# Fitting a minibinder to YfiR

The surface covered by this 83-residue minibinder lies mostly near the C-terminus of YfiR, a negative regulator from Pseudomonas aeruginosa. There, two helical stretches and a connecting loop present hydrophobic side chains among arginines and a lysine.

Target sequence: MPSLPTLQPLDLYRRTLACLVLAVSCLGGGGLWADDARTSIEQRSNAVSQVLLGIFSYVRWPKEPAVLQLCVVGPTEYADGLLRGMVQANGRRVHAERRAVDNPDLGTLCNVIYLGVVDERERQQVFRSLAGHPVLSISERGTECSVGSMFCLNVGGPRITFEANLDSIARSGVRVHPSVLKLARRQATP

Starting binder: MAERYVEEDDNPDLTEVARLGRSGDSKIHLEVDGDHYAVIVVFRENGEPYAYVLEDDEDGPDDDYRVTRARIDEEEFERLLAQ

Computed backbone of the complex, before any changes:
């Protein structure tokens, strides 16, 4: 609210209405609706994988690993594509594995963190374990990147967009090319 | 003073510019509009106000970007710092 445009009074009202609309949408229970929802989750999971591969192509580690270690931390909705593993365009494999939120070795085990839903204490614990290590951090949720991750996905629209946390990028141990912002495809006005 | 020319391969990346924006009298802004972006960092060097502007190069290859470093006036600096 202090600095920004997402906090218009109408936006608060619309968020309240959106919760009510979601509740009404849940009244329709049926096999077709369940199948459509699962298909959408699979499609969005594949899109998340593509977005992450795009982000990775704009990131350089101080010592490039032979296999890019991706750690999925905390509960997620769209990480299934990641967990199957990926291959970057340059041929480097991306190995994905779930890791515990309280694992003290995340900074040395992981080149990338894909962070799911965590509370404030868990979040602080994760980022404390990353401090001083060259780790790319990406949150699955969050429309405001003020809380630690370098990139925060918005998976709810027709295309996946993301926001960048420039302070987190500055404190990271990785180098980020500015053209990653083209992948954001945010709707912003001048 | 000598003109600072940053060749394309020596251009600062987003990490370097974001680090500059963390100093006590600097501020970084990010603007994204469709397929275009601008990263604006205002800062002081030797007491004088400057801005870096990193923006996509519309006429270049897909990964090209342009860096402009310019002296700005105090009113513009304070306006950008307050945002």
């Amino acid at each position: 609210m202090p600095s920004l445009p997402t906090l218009q009074p109408l936006d608060l009202y619309r968020r309240t209405l959106a919760c009510l609309v979601l509740a009404v949408s849940c009244l329709g229970g049926g096999g077709l609706w369940a199948d459509d929802a699962r298909t959408s989750i699979e499609q969005r999971s594949n899109a998340v994988s593509q977005v992450l591969l795009g982000i990775f192509s704009y990131v350089r580690w101080p010592k490039e690993p032979a296999v890019l270690q991706l750690c999925v931390v905390g509960p997620t909705e769209y990480a299934d594509g990641l967990l199957r593993g990926m291959v970057q365009a340059n041929g480097r494999r991306v190995h994905a594995e779930r890791r515990a939120v309280d694992n003290p070795d995340l900074g040395t085990l992981c080149n990338v963190i894909y962070l799911g839903v965590v509370d404030e204490r868990e979040r602080q614990q994760v980022f404390r374990s990353l401090a001083g290590h060259p780790v790319l951090s990406i949150s699955e949720r969050g429309t405001e990147c003020s809380v630690g991750s370098m990139f925060c996905l918005n998976v709810g629209g027709p295309r996946i967009t993301f926001e960048a946390n420039l302070d987190s990028i500055a404190r990271s141990g990785v180098r980020v090319h500015p053209s990653v912002l083209k992948l954001a495809r945010r709707q912003a006005t001048p | 003073m000598a003109e600072r020319y940053v060749e394309e391969d020596d251009n600062p990346d987003l990490t370097e510019v974001a680090r500059l924006g963390r100093s006590g009298d600097s501020k970084i802004h990010l603007e994204v509009d469709g397929d275009h972006y601008a990263v604006i960092v205002v800062f002081r060097e030797n007491g004088e106000p400057y801005a870096y502007v990193l923006e996509d190069d519309e006429d270049g290859p897909d990964d090209d970007y342009r860096v402009t470093r310019a002296r700005i006036d105090e009113e513009e600096f304070e306006r950008l710092l307050a945002q």

Each mutant was made from the incumbent, the best design up to that point. All structures and binding effects here are computed estimates that experiments would have to confirm.

## 1. T15A

In the binder's first helix, T15 hydrogen-bonded to the backbone of target V174 and V176 and leaned on R175. Alanine ranked about the same. It gave up those contacts and touched target I169, while binder D13 gained a bond to the target's V176 backbone, which may have compensated.

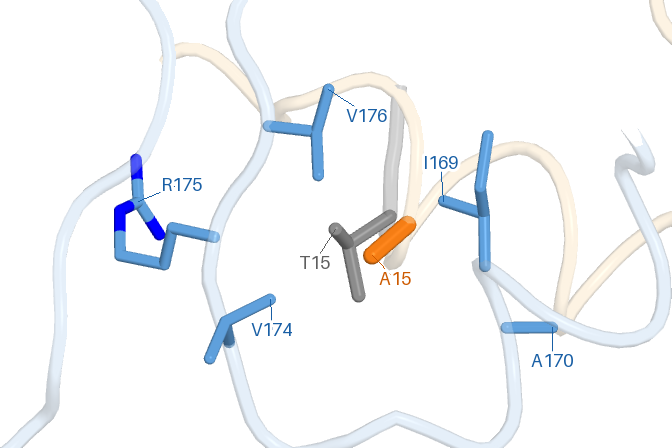
T15A, with the old side chain gray, the new one orange, and target I169, A170 and V174 to V176 blue. The close-ups each come from a single predicted structure, whose polar contacts are dashed; only those that persist from model to model count as bonds in the text.

## 2. Y37I, D56L and D73S

On the binder's second strand, Y37 lay against target P178, S179, L181 and K182, hydrogen-bonding to S179. D56, on the third strand, touched target K182, while loop residue D73 had no lasting contact.

This mutant came out slightly ahead in the prediction and became the incumbent. I37 met target L181, K182 and R185, L56 stayed against K182, and S73 remained uninvolved. Binder E58 also gained a salt bridge to target R185. The hydrophobic replacements may suit the long carbon stems of lysine and arginine, though no single mutation can be credited.

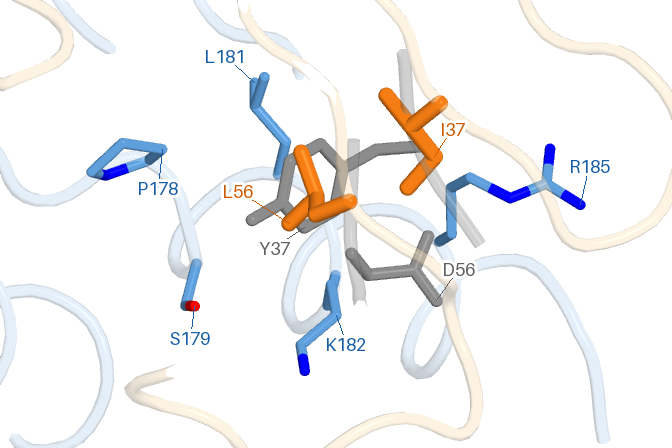
Y37I and D56L beside target P178, S179, L181, K182 and R185.

## 3. E58A

Binder loop residue E58 rested against target R185 and paired with its charge. Swapping it for alanine left predicted binding essentially unchanged. A58 only grazed target K182 and R185, suggesting that the salt bridge added little.

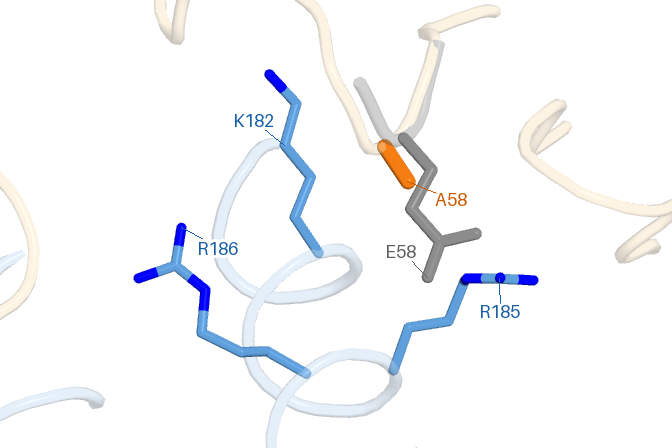
E58A with target K182, R185 and R186.

## 4. V41N, E58D and Y65V

Binder V41, on the second strand, made no steady target contact. E58 paired with target R185, and loop residue Y65 covered target H177 and P178. The combination ranked roughly level with the incumbent. N41 stayed out of the interface, D58 formed salt bridges to target R185 and R186, and V65 kept only P178. Gains and losses may have cancelled, or each may have been small.

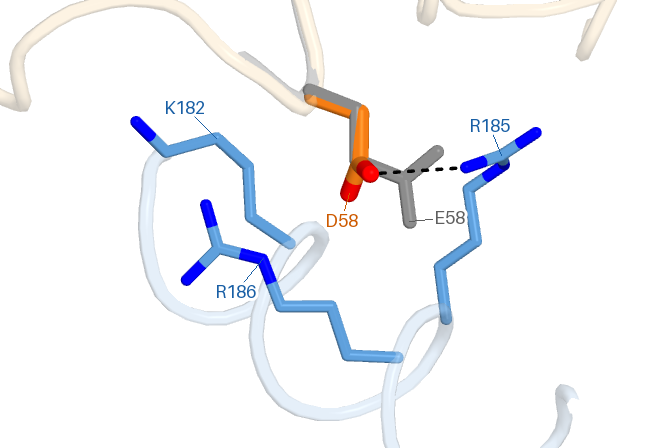
E58D near target K182, R185 and R186.

## 5. V32Q

From the binder's first strand, V32 touched target R185. The glutamine mutant was predicted to bind more weakly. Q32 added a hydrogen bond to that arginine, but binder E16 lost its salt bridge to target R175, and binder I28 left target L166. Valine's preference for strands may have helped hold the wider interface in place.

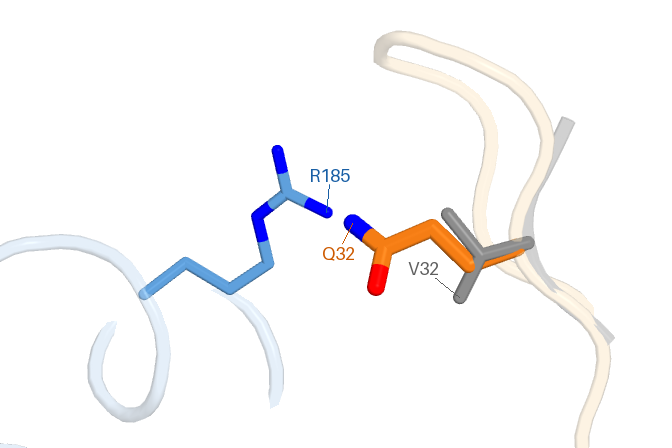
V32Q next to target R185.

## 6. T15D

In the incumbent, T15 touched target I169 and bonded to the backbone of V174 and V176. Aspartate ranked far lower, and the binder could not be placed reliably. A charged group may be poorly tolerated so close to the target's backbone.

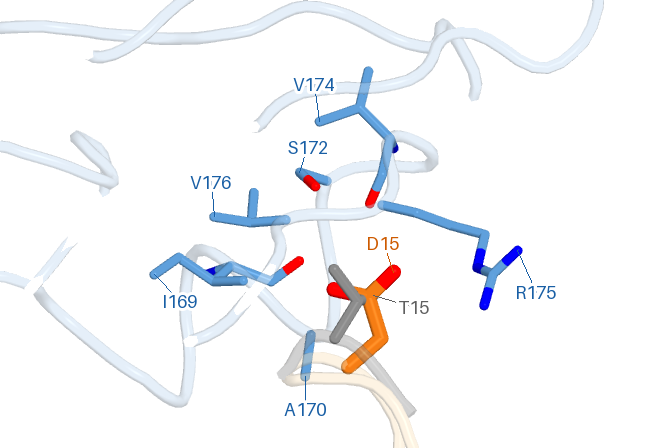
T15D among target I169, V174, R175 and V176.

## 7. R19A

R19 reached from the binder's first helix to the backbone of target A170 and S172, hydrogen-bonding to both. With alanine, the prediction hardly moved. A19 merely brushed target A170, so those bonds appeared dispensable.

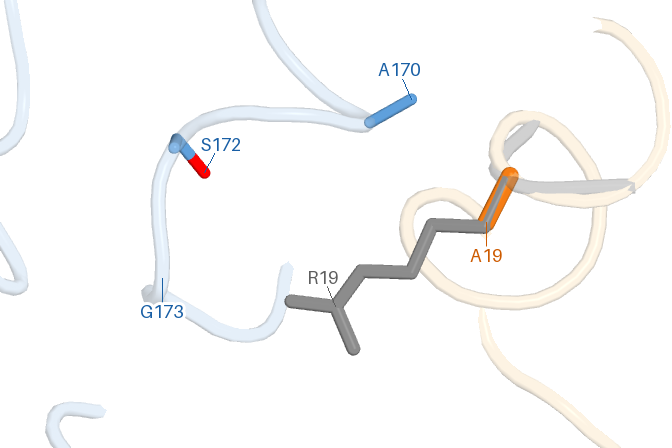
R19A with target A170, S172 and G173.

## 8. D13K

Just before that helix, binder D13 formed a salt bridge with target R175. Lysine was predicted to bind far worse, and no dependable arrangement of the complex emerged. The likely cause was a positive charge placed where the arginine had found a negative partner.

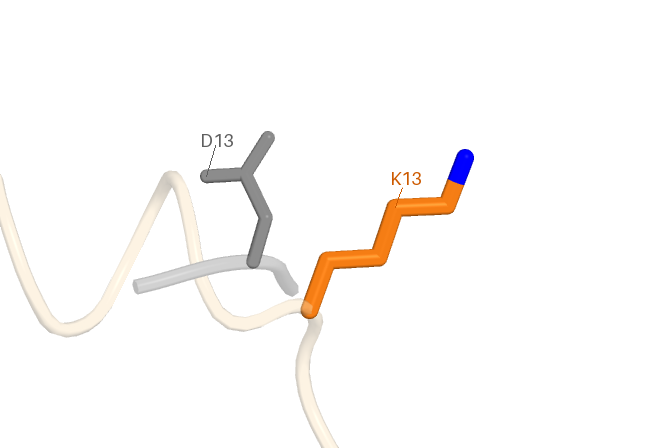
D13K, with the old binder laid onto the new pose and no target residue near enough to draw.

## 9. L14F

L14, in the binder's first helix, nestled among target L166, V176, P178 and L181 and shared a backbone hydrogen bond with V176. Phenylalanine came out far behind in the prediction, leaving the binder's placement uncertain. Its rigid ring was probably too bulky for this hydrophobic pocket.

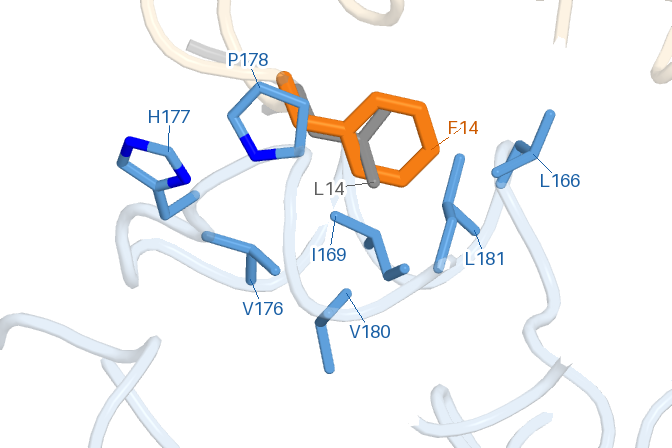
L14F amid target residues including L166, V176, P178 and L181.

## 10. D62T

Binder loop residue D62 made a salt bridge to target K182, a hydrogen bond to target Y58 and, through its backbone, another to S179. The mutant ranked lower. Threonine kept the backbone bond and touched target Y58, but lost both polar side-chain interactions, suggesting that the carboxylate was useful.

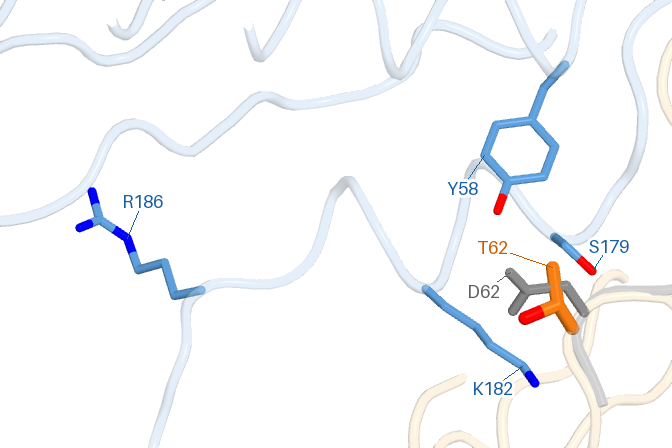
D62T with target Y58, S179, K182 and R186.

## 11. T15S

Binder T15 combined contact with target I169 and bonds to the V174 and V176 backbone. Serine, one methyl group smaller, was predicted to bind far more weakly. It kept the bonds but lost I169, and binder R19 lost its bonds to the target backbone. Since alanine was tolerated, nonpolar character may matter more here than a hydroxyl, although the contacts do not fully explain so large a drop.

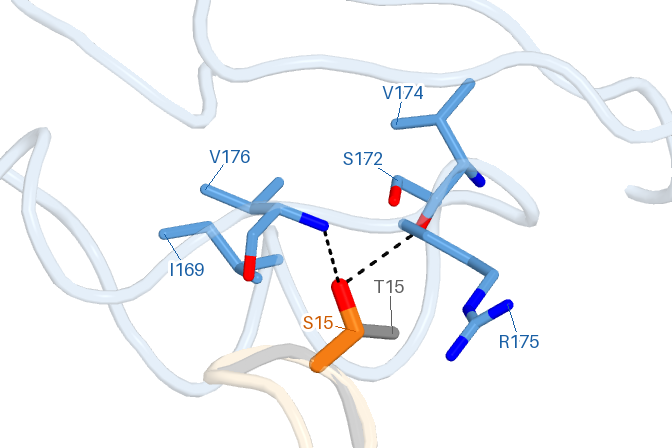
T15S beside target I169, S172 and V174 to V176.

## 12. Y52V

Y52, on the binder's third strand, had no lasting contact with YfiR. The valine mutant was predicted to bind more tightly and became the incumbent. V52 also stayed clear of the target, and the only new contact was between binder T15 and target R175. That explains little, so the effect may have been indirect.

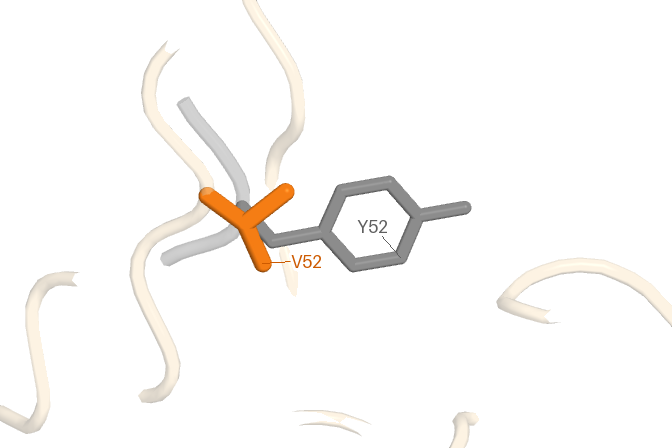
Y52V, with no target residue close enough to show.

## 13. L56S

Binder L56 lay against target K182. With serine, the design ranked far lower. S56 made no steady contact, the binder shifted, and its E16 lost hold of target R175. Leucine's nonpolar bulk probably helped seat the third strand.

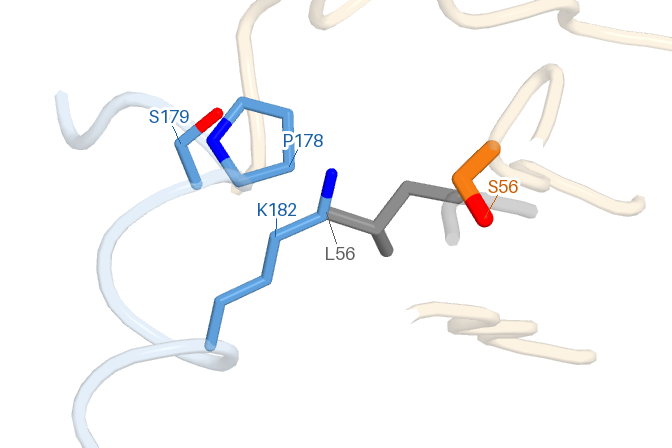
L56S with target P178, S179 and K182.

## 14. E58V

Binder E58 still formed its salt bridge with target R185. Valine ranked slightly higher and was carried forward. V58 rested against target R185 and R186, and its backbone hydrogen-bonded to R186. With alanine also tolerated, charge seemed unnecessary here, and nonpolar contact with both arginines may have supplied the small gain.

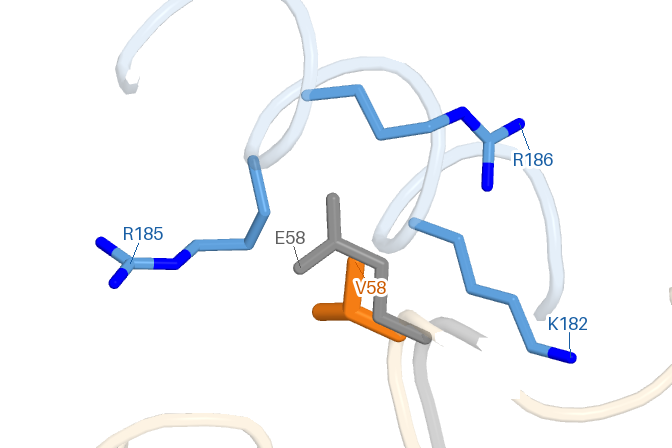
E58V alongside target K182, R185 and R186.

## 15. T15D, D57P and V58E

Binder T15 bonded to the backbone of target V174 and V176. D57, on the third strand, bonded through its own backbone to target K182, and V58 touched target R185 and R186.

The triple mutant came out behind in the prediction. In a shifted pose, D15 touched target I169 and R175 and kept only the V176 bond, P57 preserved the K182 bond, and E58 found no steady partner. Earlier mutants cast suspicion on D15 and, less so, E58, but their shares cannot be separated.

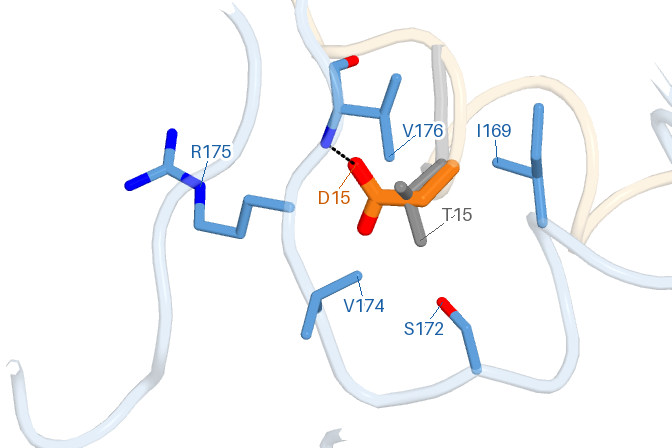
T15D in the triple mutant, with target I169, S172 and V174 to V176.

## 16. T15A

The incumbent's T15 retained its bonds to the backbone of target V174 and V176. Alanine again ranked about the same and was not kept. The binder shifted, bringing its A15 and L14 against target I169, which may have offset the missing bonds.

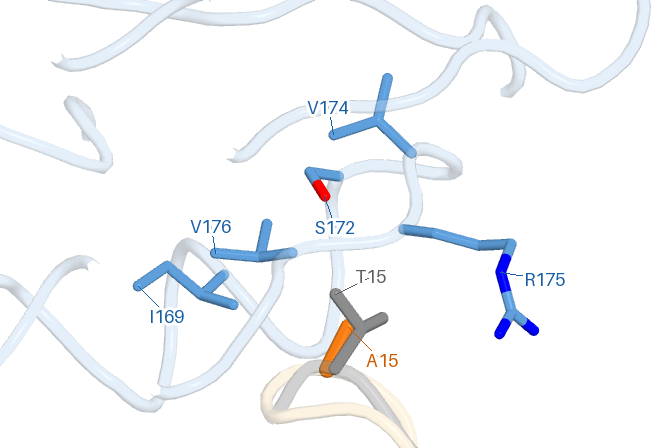
T15A near target I169, S172 and V174 to V176.

## What YfiR wants from a binder

The best design was mutant 14, carrying Y37I, Y52V, D56L, E58V and D73S. It ranked far higher than the start, with a confidently predicted interface.

Final sequence: MAERYVEEDDNPDLTEVARLGRSGDSKIHLEVDGDHIAVIVVFRENGEPYAVVLELDVDGPDDDYRVTRARISEEEFERLLAQ

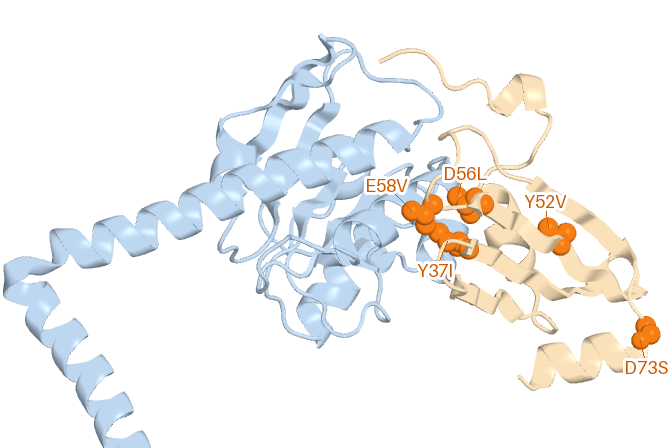
The final complex, with YfiR pale blue, the binder pale orange and side chains that differ from the start as orange spheres.

Around the binder's first helix, the predictions favor an acidic residue at 13 facing target R175, leucine at 14 in the hydrophobic pocket, and threonine or alanine at 15. Along the target's K182 to R186 stretch, they favor nonpolar side chains at binder positions 32, 56 and, slightly, 58, plus aspartate at 62 reaching target Y58. Valine is preferred to tyrosine at binder position 52, away from the interface, while isoleucine at 37 was only introduced in combination.

The predictions argue against lysine at 13, phenylalanine at 14, aspartate or serine at 15, glutamine at 32, serine at 56 and threonine at 62. On this positively charged surface, they reward a few well-placed acids together with snug nonpolar contact along the stems of the basic side chains.